Scientist: The target is a phosphoribosyltransferase domain-containing protein from the Patescibacteria group: MLEYFGLKICGLTRKLPLIPISKNTKIASFNILGDAELTEKVATELSKRLKKYKFDYLVGPEVKVVPLIHELATKLRHKKYVICRKSVKPYMASPTILKPLSHFPKHVRPLVIDGADKEMLSGKKVVIVDDVVSTGVTIRMIKYLMDKIGAKVVATVAIIRQGEKQFDEIENFIYLAELPIFKETTI

The starting binder is a nanobody, numbered sequentially along its chain: QVQLQESGGGLVQAGGSLRLSCAASGRTSGIKAMGWFRQAPGKEREFVAAVFLSSGSTYNADSVKGRFTISRDNAKNTVSLQMNSLKPEDTAVYYCAASPFLHTYPDDDQYWGQGTQVTVSS

This is the structural model for those sequences.
């Protein structure tokens, strides 16, 4: 039987299962996908927090955060947003590909945007959106991709910051809740 | 109906230690987590530490990390809070809580003890 963590966020309560990630370590597993009620509330709160930044586009990774990015774009009255893909797709005319750096974990996938998105973002100010920031690898890859195409990241937002890892390198980091990493004491 | 019996509060000098204990009795089969909250005068009740009874996995509030250790004894449905390096700002009524989920906030599905006073003098 699973153990559950009770999360209170945006005035709502969610019951998050604990999932093993290593021998003595569990996380409270947060998944926004399919949660229309929480997505709307999170987008409302993040839109308020972002009003102090002047920027042109939201950017985030596929897949779980896409409904949030969409809702947030709508609340900010943005007409478009950009999703970084994990592979080159057949419809892409002029893809820009960022491969993981050699010191990143081996499971990390490439990030890809099409040439039309590169043209739209070049010379613009962007905000990175992710659902859960744990190691910060995804955020760093998107930041590097934006630098490569000449877009400036002015803030990063997430729903959840998970764990005790320091994110000093994430400038203007906004998040709504923290989730612990649970460790068992061995004899 | 679950009853929580607390013990171990008292007066202690700054830098000292205190050990709180809480035992759950009654219909405890639905209780999966136990822990401690505290409330200083004029402040809201705040989370201190909690443990999952089945796994022993723990979580401590940032303000007490490295100083407080929560532990459990499943045979007795008991948890203890070892409080070391106590500071005057740790002065509060400490409440034991028991619940089906681990919470870091007060909620309606929690059972509460009556509270035990911890006073840390300078």
């Amino acid at each position: 039987m699973l153990e559950y963590f009770g999360l209170k966020i945006c005035g709502l309560t969610r019951k998050l299962p604990l999932i093993p990630i290593s021998k003595n370590t569990k996380i409270a597993s947060f998944n926004i996908l399919g949660d229309a009620e929480l997505t709307e509330k999170v987008a409302t709160e993040l839109s308020k927090r972002l009003k102090k930044y002047k920027f042109d586009y939201l950017v985030g990774p596929e897949v779980k955060v896409v409904p949030l990015i969409h809702e947030l774009a709508t609340k900010l009255r943005h007409k478009k947003y950009v999703i970084c893909r994990k592979s080159v797709k057949p419809y892409m005319a002029s893809p820009t590909i960022l491969k993981p750096l050699s010191h990143f974990p081996k499971h990390v996938r490439p990030l890809v945007i099409d040439g039309a998105d590169k043209e739209m973002l070049s010379g613009k100010k962007v905000v990175i959106v992710d659902d859960v920031v744990s190691t910060g690898v995804t955020i760093r890859m998107i930041k590097y991709l934006m630098d490569k195409i000449g877009a400036k990241v002015v803030a990063t937002v997430a729903i959840i910051r998970q764990g005790e890892k320091q994110f000093d390198e994430i400038e203007n980091f906004i998040y709504l809740a923290e989730l612990p990493i649970f460790k068992e004491t061995t004899i | 109906q679950v009853q929580l019996q607390e013990s171990g509060g008292g007066l202690v000098q700054a830098g000292g230690s205190l050990r709180l204990s809480c035992a759950a009795s009654g219909r405890t089969s639905g209780i999966k987590a136990m822990g401690w909250f505290r409330q200083a005068p004029g402040k809201e009740r705040e989370f201190v530490a909690a443990v999952f009874l089945s796994s022993g996995s723990t979580y401590n509030a940032d303000s007490v990390k490295g100083r407080f250790t929560i532990s459990r004894d499943n045979a007795k449905n008991t948890v203890s809070l070892q409080m070391n390096s106590l500071k005057p700002e740790d002065t509060a009524v400490y409440y034991c809580a028991a619940s089906p989920f681990l919470h870091t906030y007060p909620d309606d599905d929690q059972y509460w003890g009556q509270g035990t006073q911890v006073t840390v003098s300078s």

Where do they meet?

Colleague: The binder's CDR2 faces target Glu3, Tyr4, Leu18, Pro180 and Phe182, while CDR3 runs along the target strand from Tyr4 to Lys8. All structures and binding effects here are computed, not measured. Each trial is compared with the best design so far, the reference.

Scientist: The first trial combines Phe52Lys, Tyr59Met and Tyr105Leu. Binder Phe52 rests against target Glu3, Tyr4, Leu18 and Phe182, Tyr59 against Pro180 and Phe182, and Tyr105 against Gly6 and Lys8. Gain, loss or no change?

Colleague: A large predicted loss, with no reliable placement of the binder. Stripping three aromatic rings and bringing a charge to a largely hydrophobic patch could both contribute.

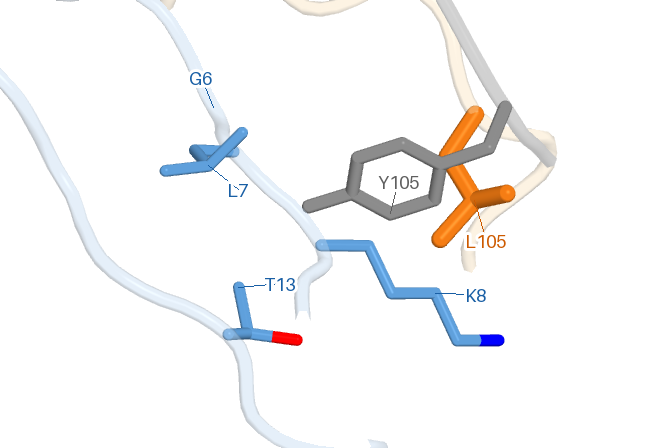
Tyr105Leu is overlaid on the reference pose near Gly6 and Lys8, with the old side chain gray, the new one orange and target residues blue. These views use one predicted model apiece and draw its polar contacts as dashes; only those that persist from model to model count as bonds in the text.

Scientist: True or false: Phe52Asn with Tyr59Leu, replacing both rings that meet target Phe182, strengthens binding.

Colleague: False; predicted binding gets much weaker, and the pose is again uncertain. Small, polar asparagine probably covers the patch poorly, though the leucine may share responsibility.

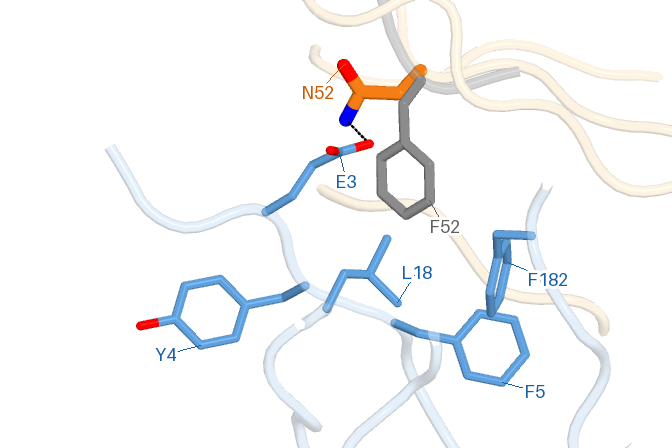
Phe52Asn is shown with target Glu3, Tyr4, Leu18 and Phe182.

Scientist: Binder Thr58 only grazes target Phe182 and Lys183, while Phe101 lies against Tyr4 and Lys15. Estimate whether Thr58Ile with Phe101Val improves, impairs or maintains binding.

Colleague: Likely improves, and this becomes the reference. Ile58 forms a backbone-to-backbone hydrogen bond with target Lys183. Val101 keeps the old contacts and adds Phe5. Both side chains are beta-branched and favor an extended backbone, which may suit binding alongside target strands.

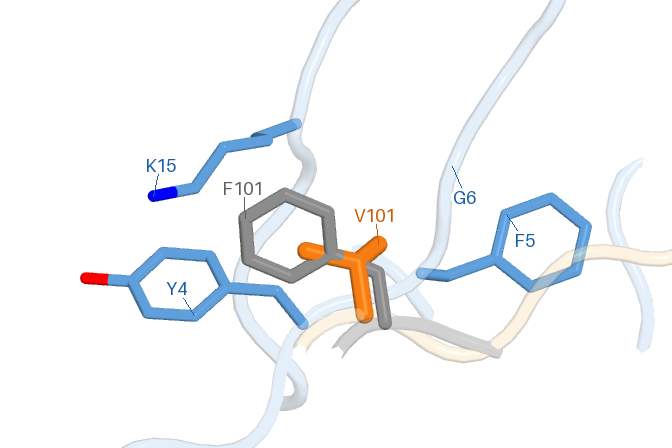
Phe101Val is shown with target Tyr4, Phe5 and Lys15.

Scientist: Binder Ser55 hydrogen-bonds to target Glu3, Tyr59 covers Pro180 and Phe182, and His103 brushes Gly6. Do Ser55Gly, Tyr59Arg and His103Gly make it bind better?

Colleague: No, it is predicted to bind far worse, without a dependable pose. Losing the serine hydroxyl, placing a charge on a nonpolar surface and loosening the loops with glycines are all plausible costs.

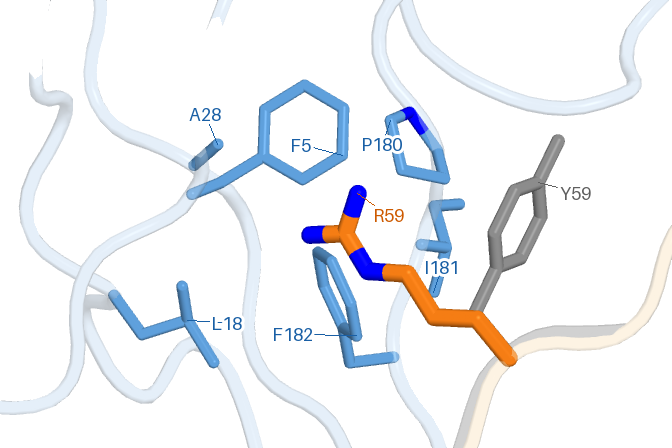
Tyr59Arg is overlaid on the reference pose near target Pro180 and Phe182.

Scientist: Binder Ser57 lightly touches target Glu3, Lys26 and residues 182 to 184. Leu102 contacts Phe5 and pairs its backbone with Tyr4 and Gly6. Gain, loss or no change from Ser57Ala with Leu102Met?

Colleague: A predicted gain, and both mutations carry forward. Ala57 settles against target Glu184. Met102 preserves the pairing and the Phe5 contact and also reaches Phe182, perhaps because a long, flexible side chain fits between the rings. Binder Ile58 and Arg72 also pick up target Thr185 and Ile187, respectively.

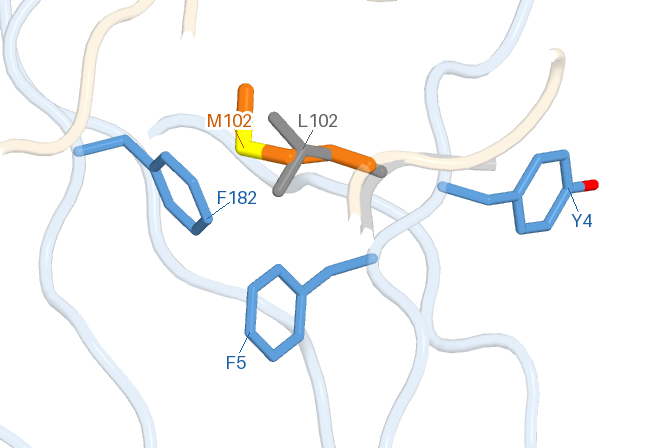
Leu102Met is shown with target Tyr4, Phe5 and Phe182.

Scientist: Binder Phe52 still occupies the Tyr4, Leu18 and Phe182 patch, and Tyr105 lies over Gly6 and Lys8. True or false: Phe52Tyr with Tyr105Ser strengthens binding.

Colleague: False; modelled binding gets weaker. Tyr52 keeps its contacts and adds a hydrogen bond to target Tyr4's backbone, and binder Pro106 gains one to Lys8. But Ser105 hardly reaches Lys8, Val101 loses Phe5 and Arg72 loses Ile187. The lost packing seems to outweigh the new bonds.

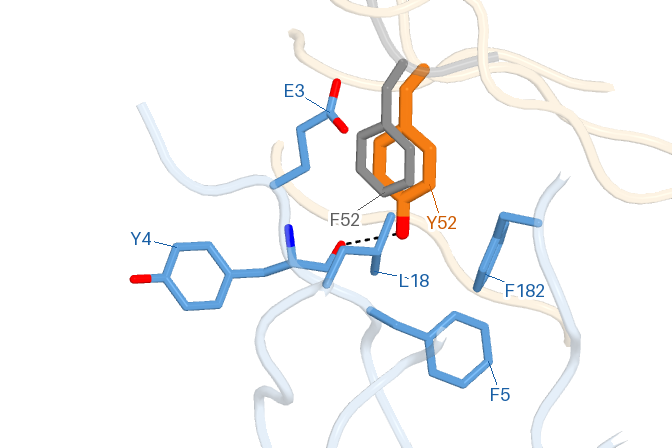
Phe52Tyr is shown with target Tyr4, Leu18 and Phe182.

Scientist: Estimate the effect of Tyr59Ser with Tyr105Asp, replacing the rings at target Pro180 and Phe182 and at Gly6 and Lys8.

Colleague: Likely impairs binding greatly. The binder shifts, neither new residue holds a steady contact, and Ala57 and Arg72 lose theirs. Short polar side chains probably cannot replace that surface, even with target Lys8 available to attract an aspartate.

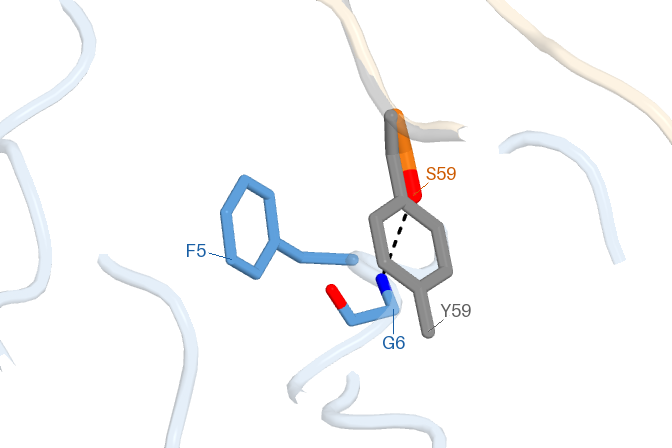
Tyr59Ser is shown near target Phe5 and Gly6, with the reference overlaid on the variant's pose.

Scientist: Binder Ser55 bonds to target Glu3, and Met102 pairs with the strand while touching Phe5 and Phe182. Do Ser55Tyr and Met102Trp make it bind better?

Colleague: No, the prediction is far worse, and no trustworthy pose emerges. Either bulky ring might crowd a close-fitting spot, and tyrosine would struggle to reproduce serine's short reach to Glu3.

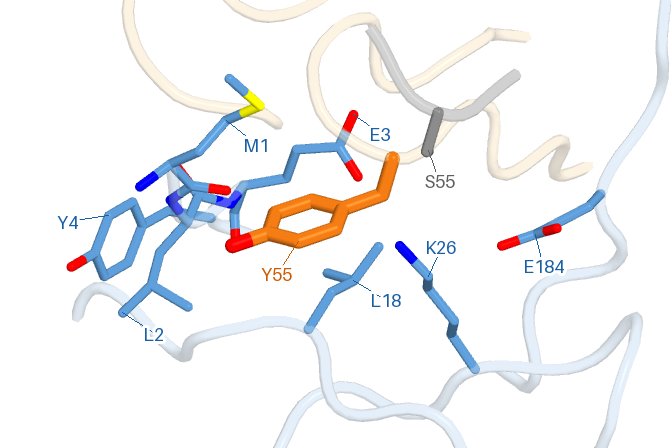
Ser55Tyr is overlaid on the reference pose near target Glu3, Lys26 and Glu184.

Scientist: Binder Gly56 shares a backbone hydrogen bond with target Thr185, and Val101 touches Tyr4, Phe5 and Lys15. Gain, loss or no change from Gly56Ile with Val101Phe?

Colleague: A predicted loss. Ile56 touches Thr185 without the bond, possibly because it cannot adopt glycine's backbone shape. Phe101 trades Phe5 for Gly6. The Ala57 and Arg72 contacts also go, and binder Asp62 approaches the like-charged target Glu178.

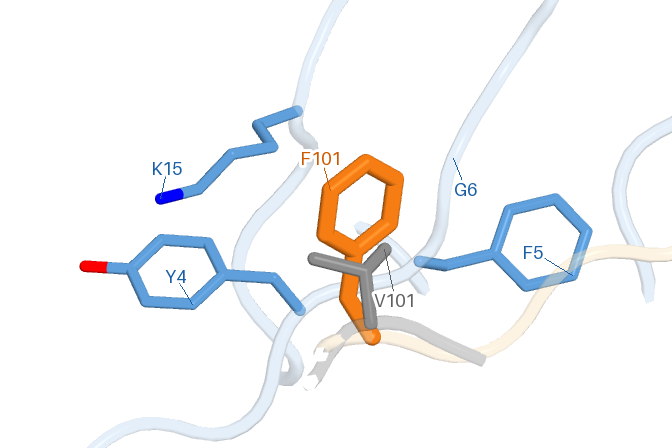
Val101Phe is shown with target Tyr4, Phe5, Gly6 and Lys15.

Scientist: Binder Ile58 bonds to target Lys183 and touches Thr185, and Val101 sits by Tyr4, Phe5 and Lys15. True or false: Ile58Thr with Val101Glu strengthens binding.

Colleague: False; it is expected to weaken. Thr58 loses the backbone bond, and Glu101 touches Tyr4 and Gly6, with no salt bridge to Lys15. Arg72 leaves Ile187, and Asp62 again nears Glu178. Both positions may prefer nonpolar side chains.

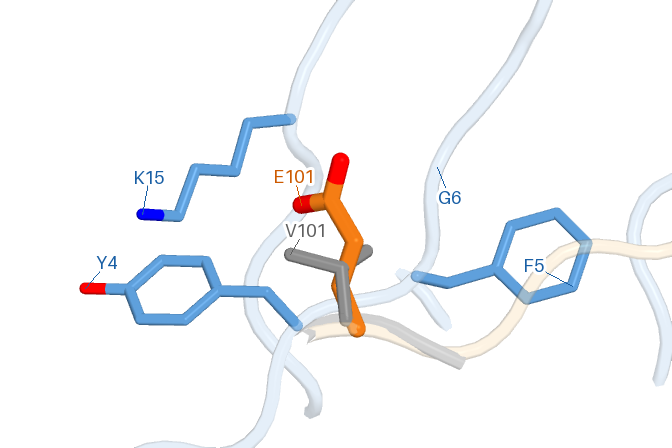
Val101Glu is shown with target Tyr4, Phe5, Gly6 and Lys15.

Scientist: Estimate the effect of Phe52Ile, Ile58Gln and Thr104Tyr. The old residues contact the target's Tyr4, Leu18 and Phe182 patch, Lys183 and Thr185, and Phe5, respectively.

Colleague: Likely impairs binding severely, leaving the pose unresolved. Isoleucine is hydrophobic but lacks the flat ring, so shape may matter at 52, though either other mutation could be responsible.

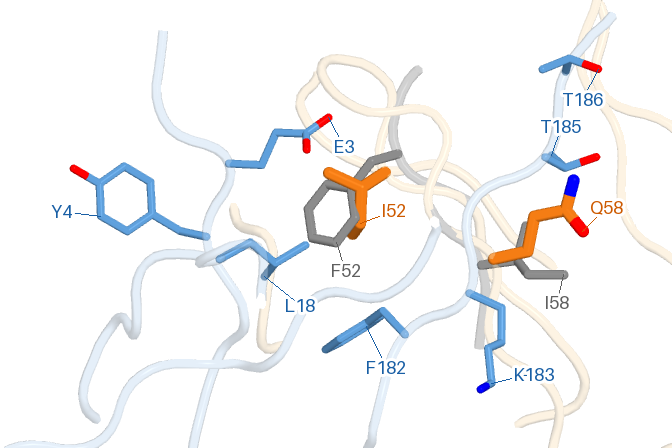
Phe52Ile and Ile58Gln are overlaid on the reference pose near target Tyr4, Leu18, Phe182 and Lys183.

Scientist: Binder Lys32 in CDR1 has no steady target contact, Ser54 skims Glu3, and Ile58 meets Lys183 and Thr185. Do Lys32Asn, Ser54Arg and Ile58Phe make it bind better?

Colleague: Yes, predicted binding goes up, making this the reference. Arg54 lies against target Met1 and Glu3, with a backbone hydrogen bond to Glu3. Phe58 keeps its bond to Lys183 and now leans on that residue. These gains apparently outweigh losing the Ala57 and Arg72 contacts. Asn32 stays off the target, so contacts reveal no role for it.

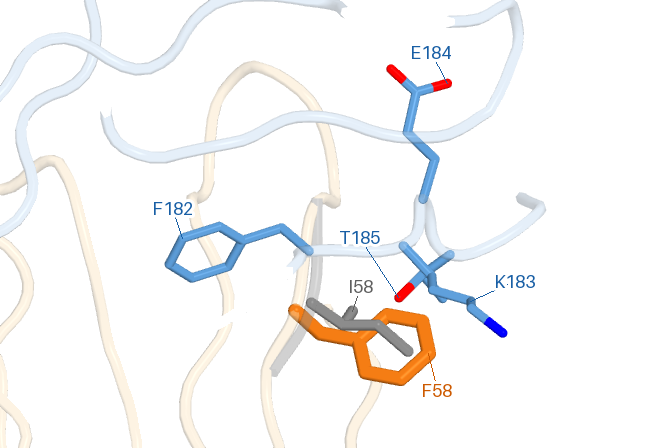
Ile58Phe is shown with target Phe182, Lys183, Glu184 and Thr185.

Scientist: With binder Phe58 on target Lys183 and Val101 on Tyr4, Phe5 and Lys15, is Phe58Thr with Val101Phe a gain, a loss or no change?

Colleague: A predicted loss. Thr58 retains the backbone bond and adds another hydrogen bond to Lys183's backbone, but gives up the packing. Phe101 again exchanges Phe5 for Gly6. The extra bond seems insufficient to pay for those nonpolar contacts.

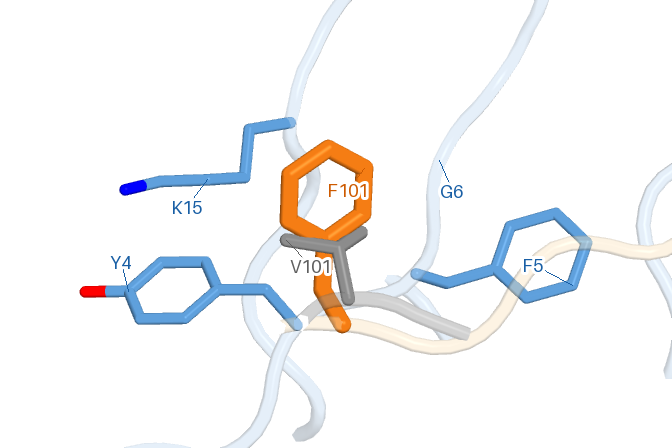
Val101Phe is shown beside target Tyr4, Phe5, Gly6 and Lys15.

Scientist: True or false: Phe58Val with Tyr59Ile, replacing the rings on target Lys183 and on Pro180 and Phe182, strengthens binding.

Colleague: False; predicted binding is essentially unchanged, so the reference stays. Val58 keeps the backbone bond and touches Thr185, while Ile59 preserves tyrosine's contacts. Neither position appears to require a ring, which also suggests that Phe52 mattered in the first two trials.

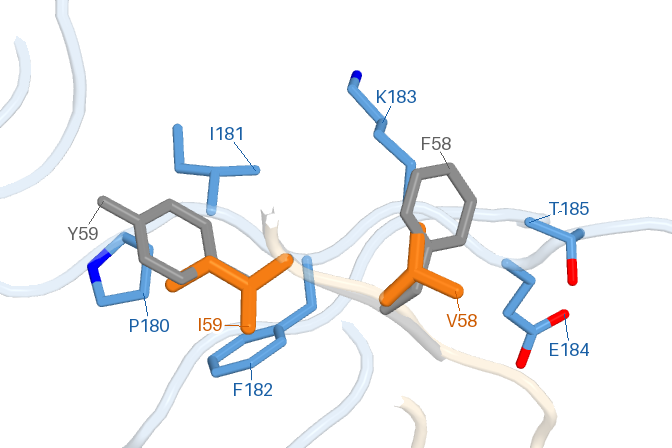
Phe58Val and Tyr59Ile are shown with target Pro180, Phe182, Lys183 and Thr185.

Scientist: Binder Leu53 brushes target Glu3, Ser55 bonds to it, and Ala57 grazes Leu18 and residues 182 to 184. Estimate the effect of Leu53Glu, Ser55Lys and Ala57Gly.

Colleague: Likely impairs binding sharply. Glu53 has no steady contact, Gly57 touches only lightly, and Lys55 loses the Glu3 bonds despite its opposite charge. Binder Lys65 gains target Glu164, and Tyr105 gains Leu7 and Thr13, but these apparently cannot compensate. Serine's precise fit may matter more than charge.

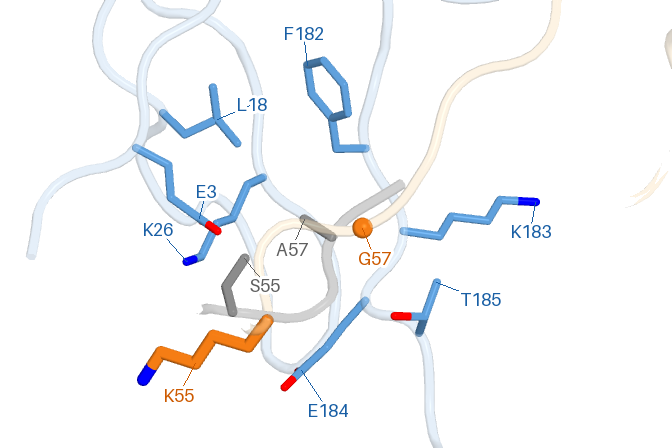
Ser55Lys and Ala57Gly are shown with target Glu3, Lys26, Phe182 and Glu184.

Scientist: Do Phe58Ser and Val101Phe make it bind better? The old residues again rest on target Lys183 and on Tyr4, Phe5 and Lys15.

Colleague: No, it is predicted to bind worse. Ser58 keeps only the backbone bond, and Phe101 misses Phe5. Reduced packing is the likely cause, though neither mutation is isolated.

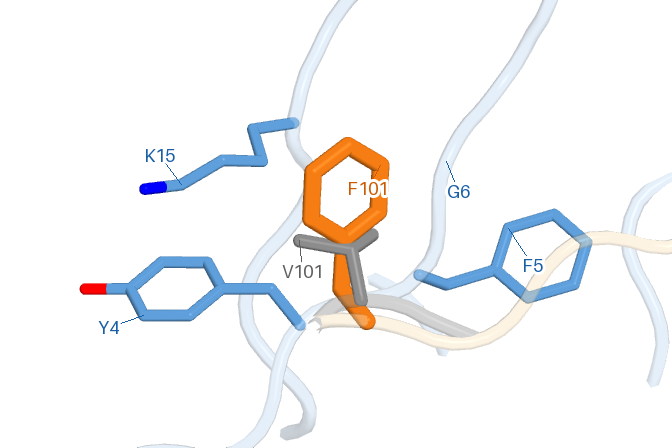
Val101Phe is shown next to target Tyr4, Phe5 and Lys15.

Scientist: Binder Phe52 touches target Glu3, Tyr4, Leu18 and Phe182, and Phe58 holds Lys183. Gain, loss or no change from Phe52Leu with Phe58Thr?

Colleague: A large predicted loss. Leu52 no longer reaches Tyr4, Thr58 again swaps packing for a hydrogen bond, and Val101 loses Phe5. This happens despite binder Tyr105 touching Leu7 and bonding to the Gly6 and Lys8 backbones. Phe58Thr fared less badly alongside Val101Phe, which points toward the missing ring at 52.

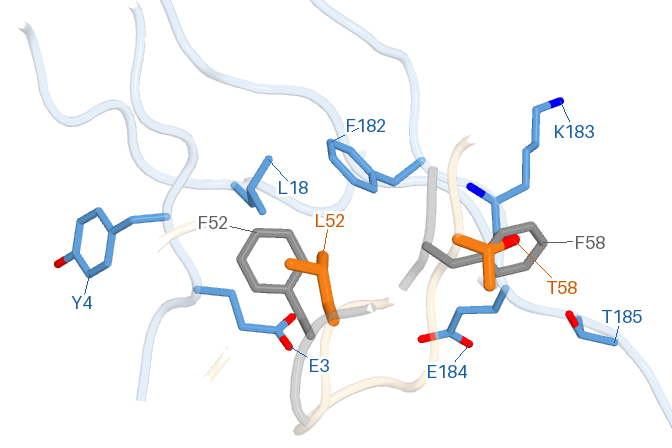
Phe52Leu and Phe58Thr are shown with target Tyr4, Leu18, Phe182 and Lys183.

Scientist: Which design comes out best?

Colleague: The one carrying Lys32Asn, Ser54Arg, Ser57Ala, Thr58Phe, Phe101Val and Leu102Met: QVQLQESGGGLVQAGGSLRLSCAASGRTSGINAMGWFRQAPGKEREFVAAVFLRSGAFYNADSVKGRFTISRDNAKNTVSLQMNSLKPEDTAVYYCAASPVMHTYPDDDQYWGQGTQVTVSS

It is predicted to bind far better than the start, with moderate confidence in the interface, which also includes a salt bridge from binder Lys65 to target Glu164.

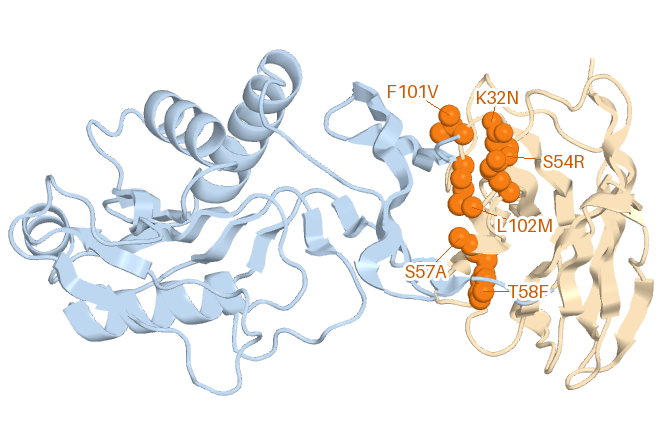
The final complex has the target pale blue, the binder pale orange and the side chains that differ from the start as orange spheres.

Scientist: So what does this target want from a binder?

Colleague: The predictions favor backbone pairing with two target strands, from binder 102 to Tyr4 and Gly6 and from binder 58 to Lys183, supported by nonpolar packing. They favor phenylalanine at 52 against Tyr4, Leu18 and Phe182, valine at 101 and methionine at 102 against Phe5, and tyrosine at 105 over Gly6 and Lys8. Positions 58 and 59 accept rings or branched hydrophobic side chains. Target Glu3 suits serine at 55, with arginine beside it at 54.

They disfavor removing the ring at 52, replacing Ser55, putting polar side chains at 58, short polar ones at 59 or 105, and phenylalanine or glutamate at 101. Since mutations always come in groups, each preference is an inference, but added hydrogen bonds repeatedly fail to make up for lost packing.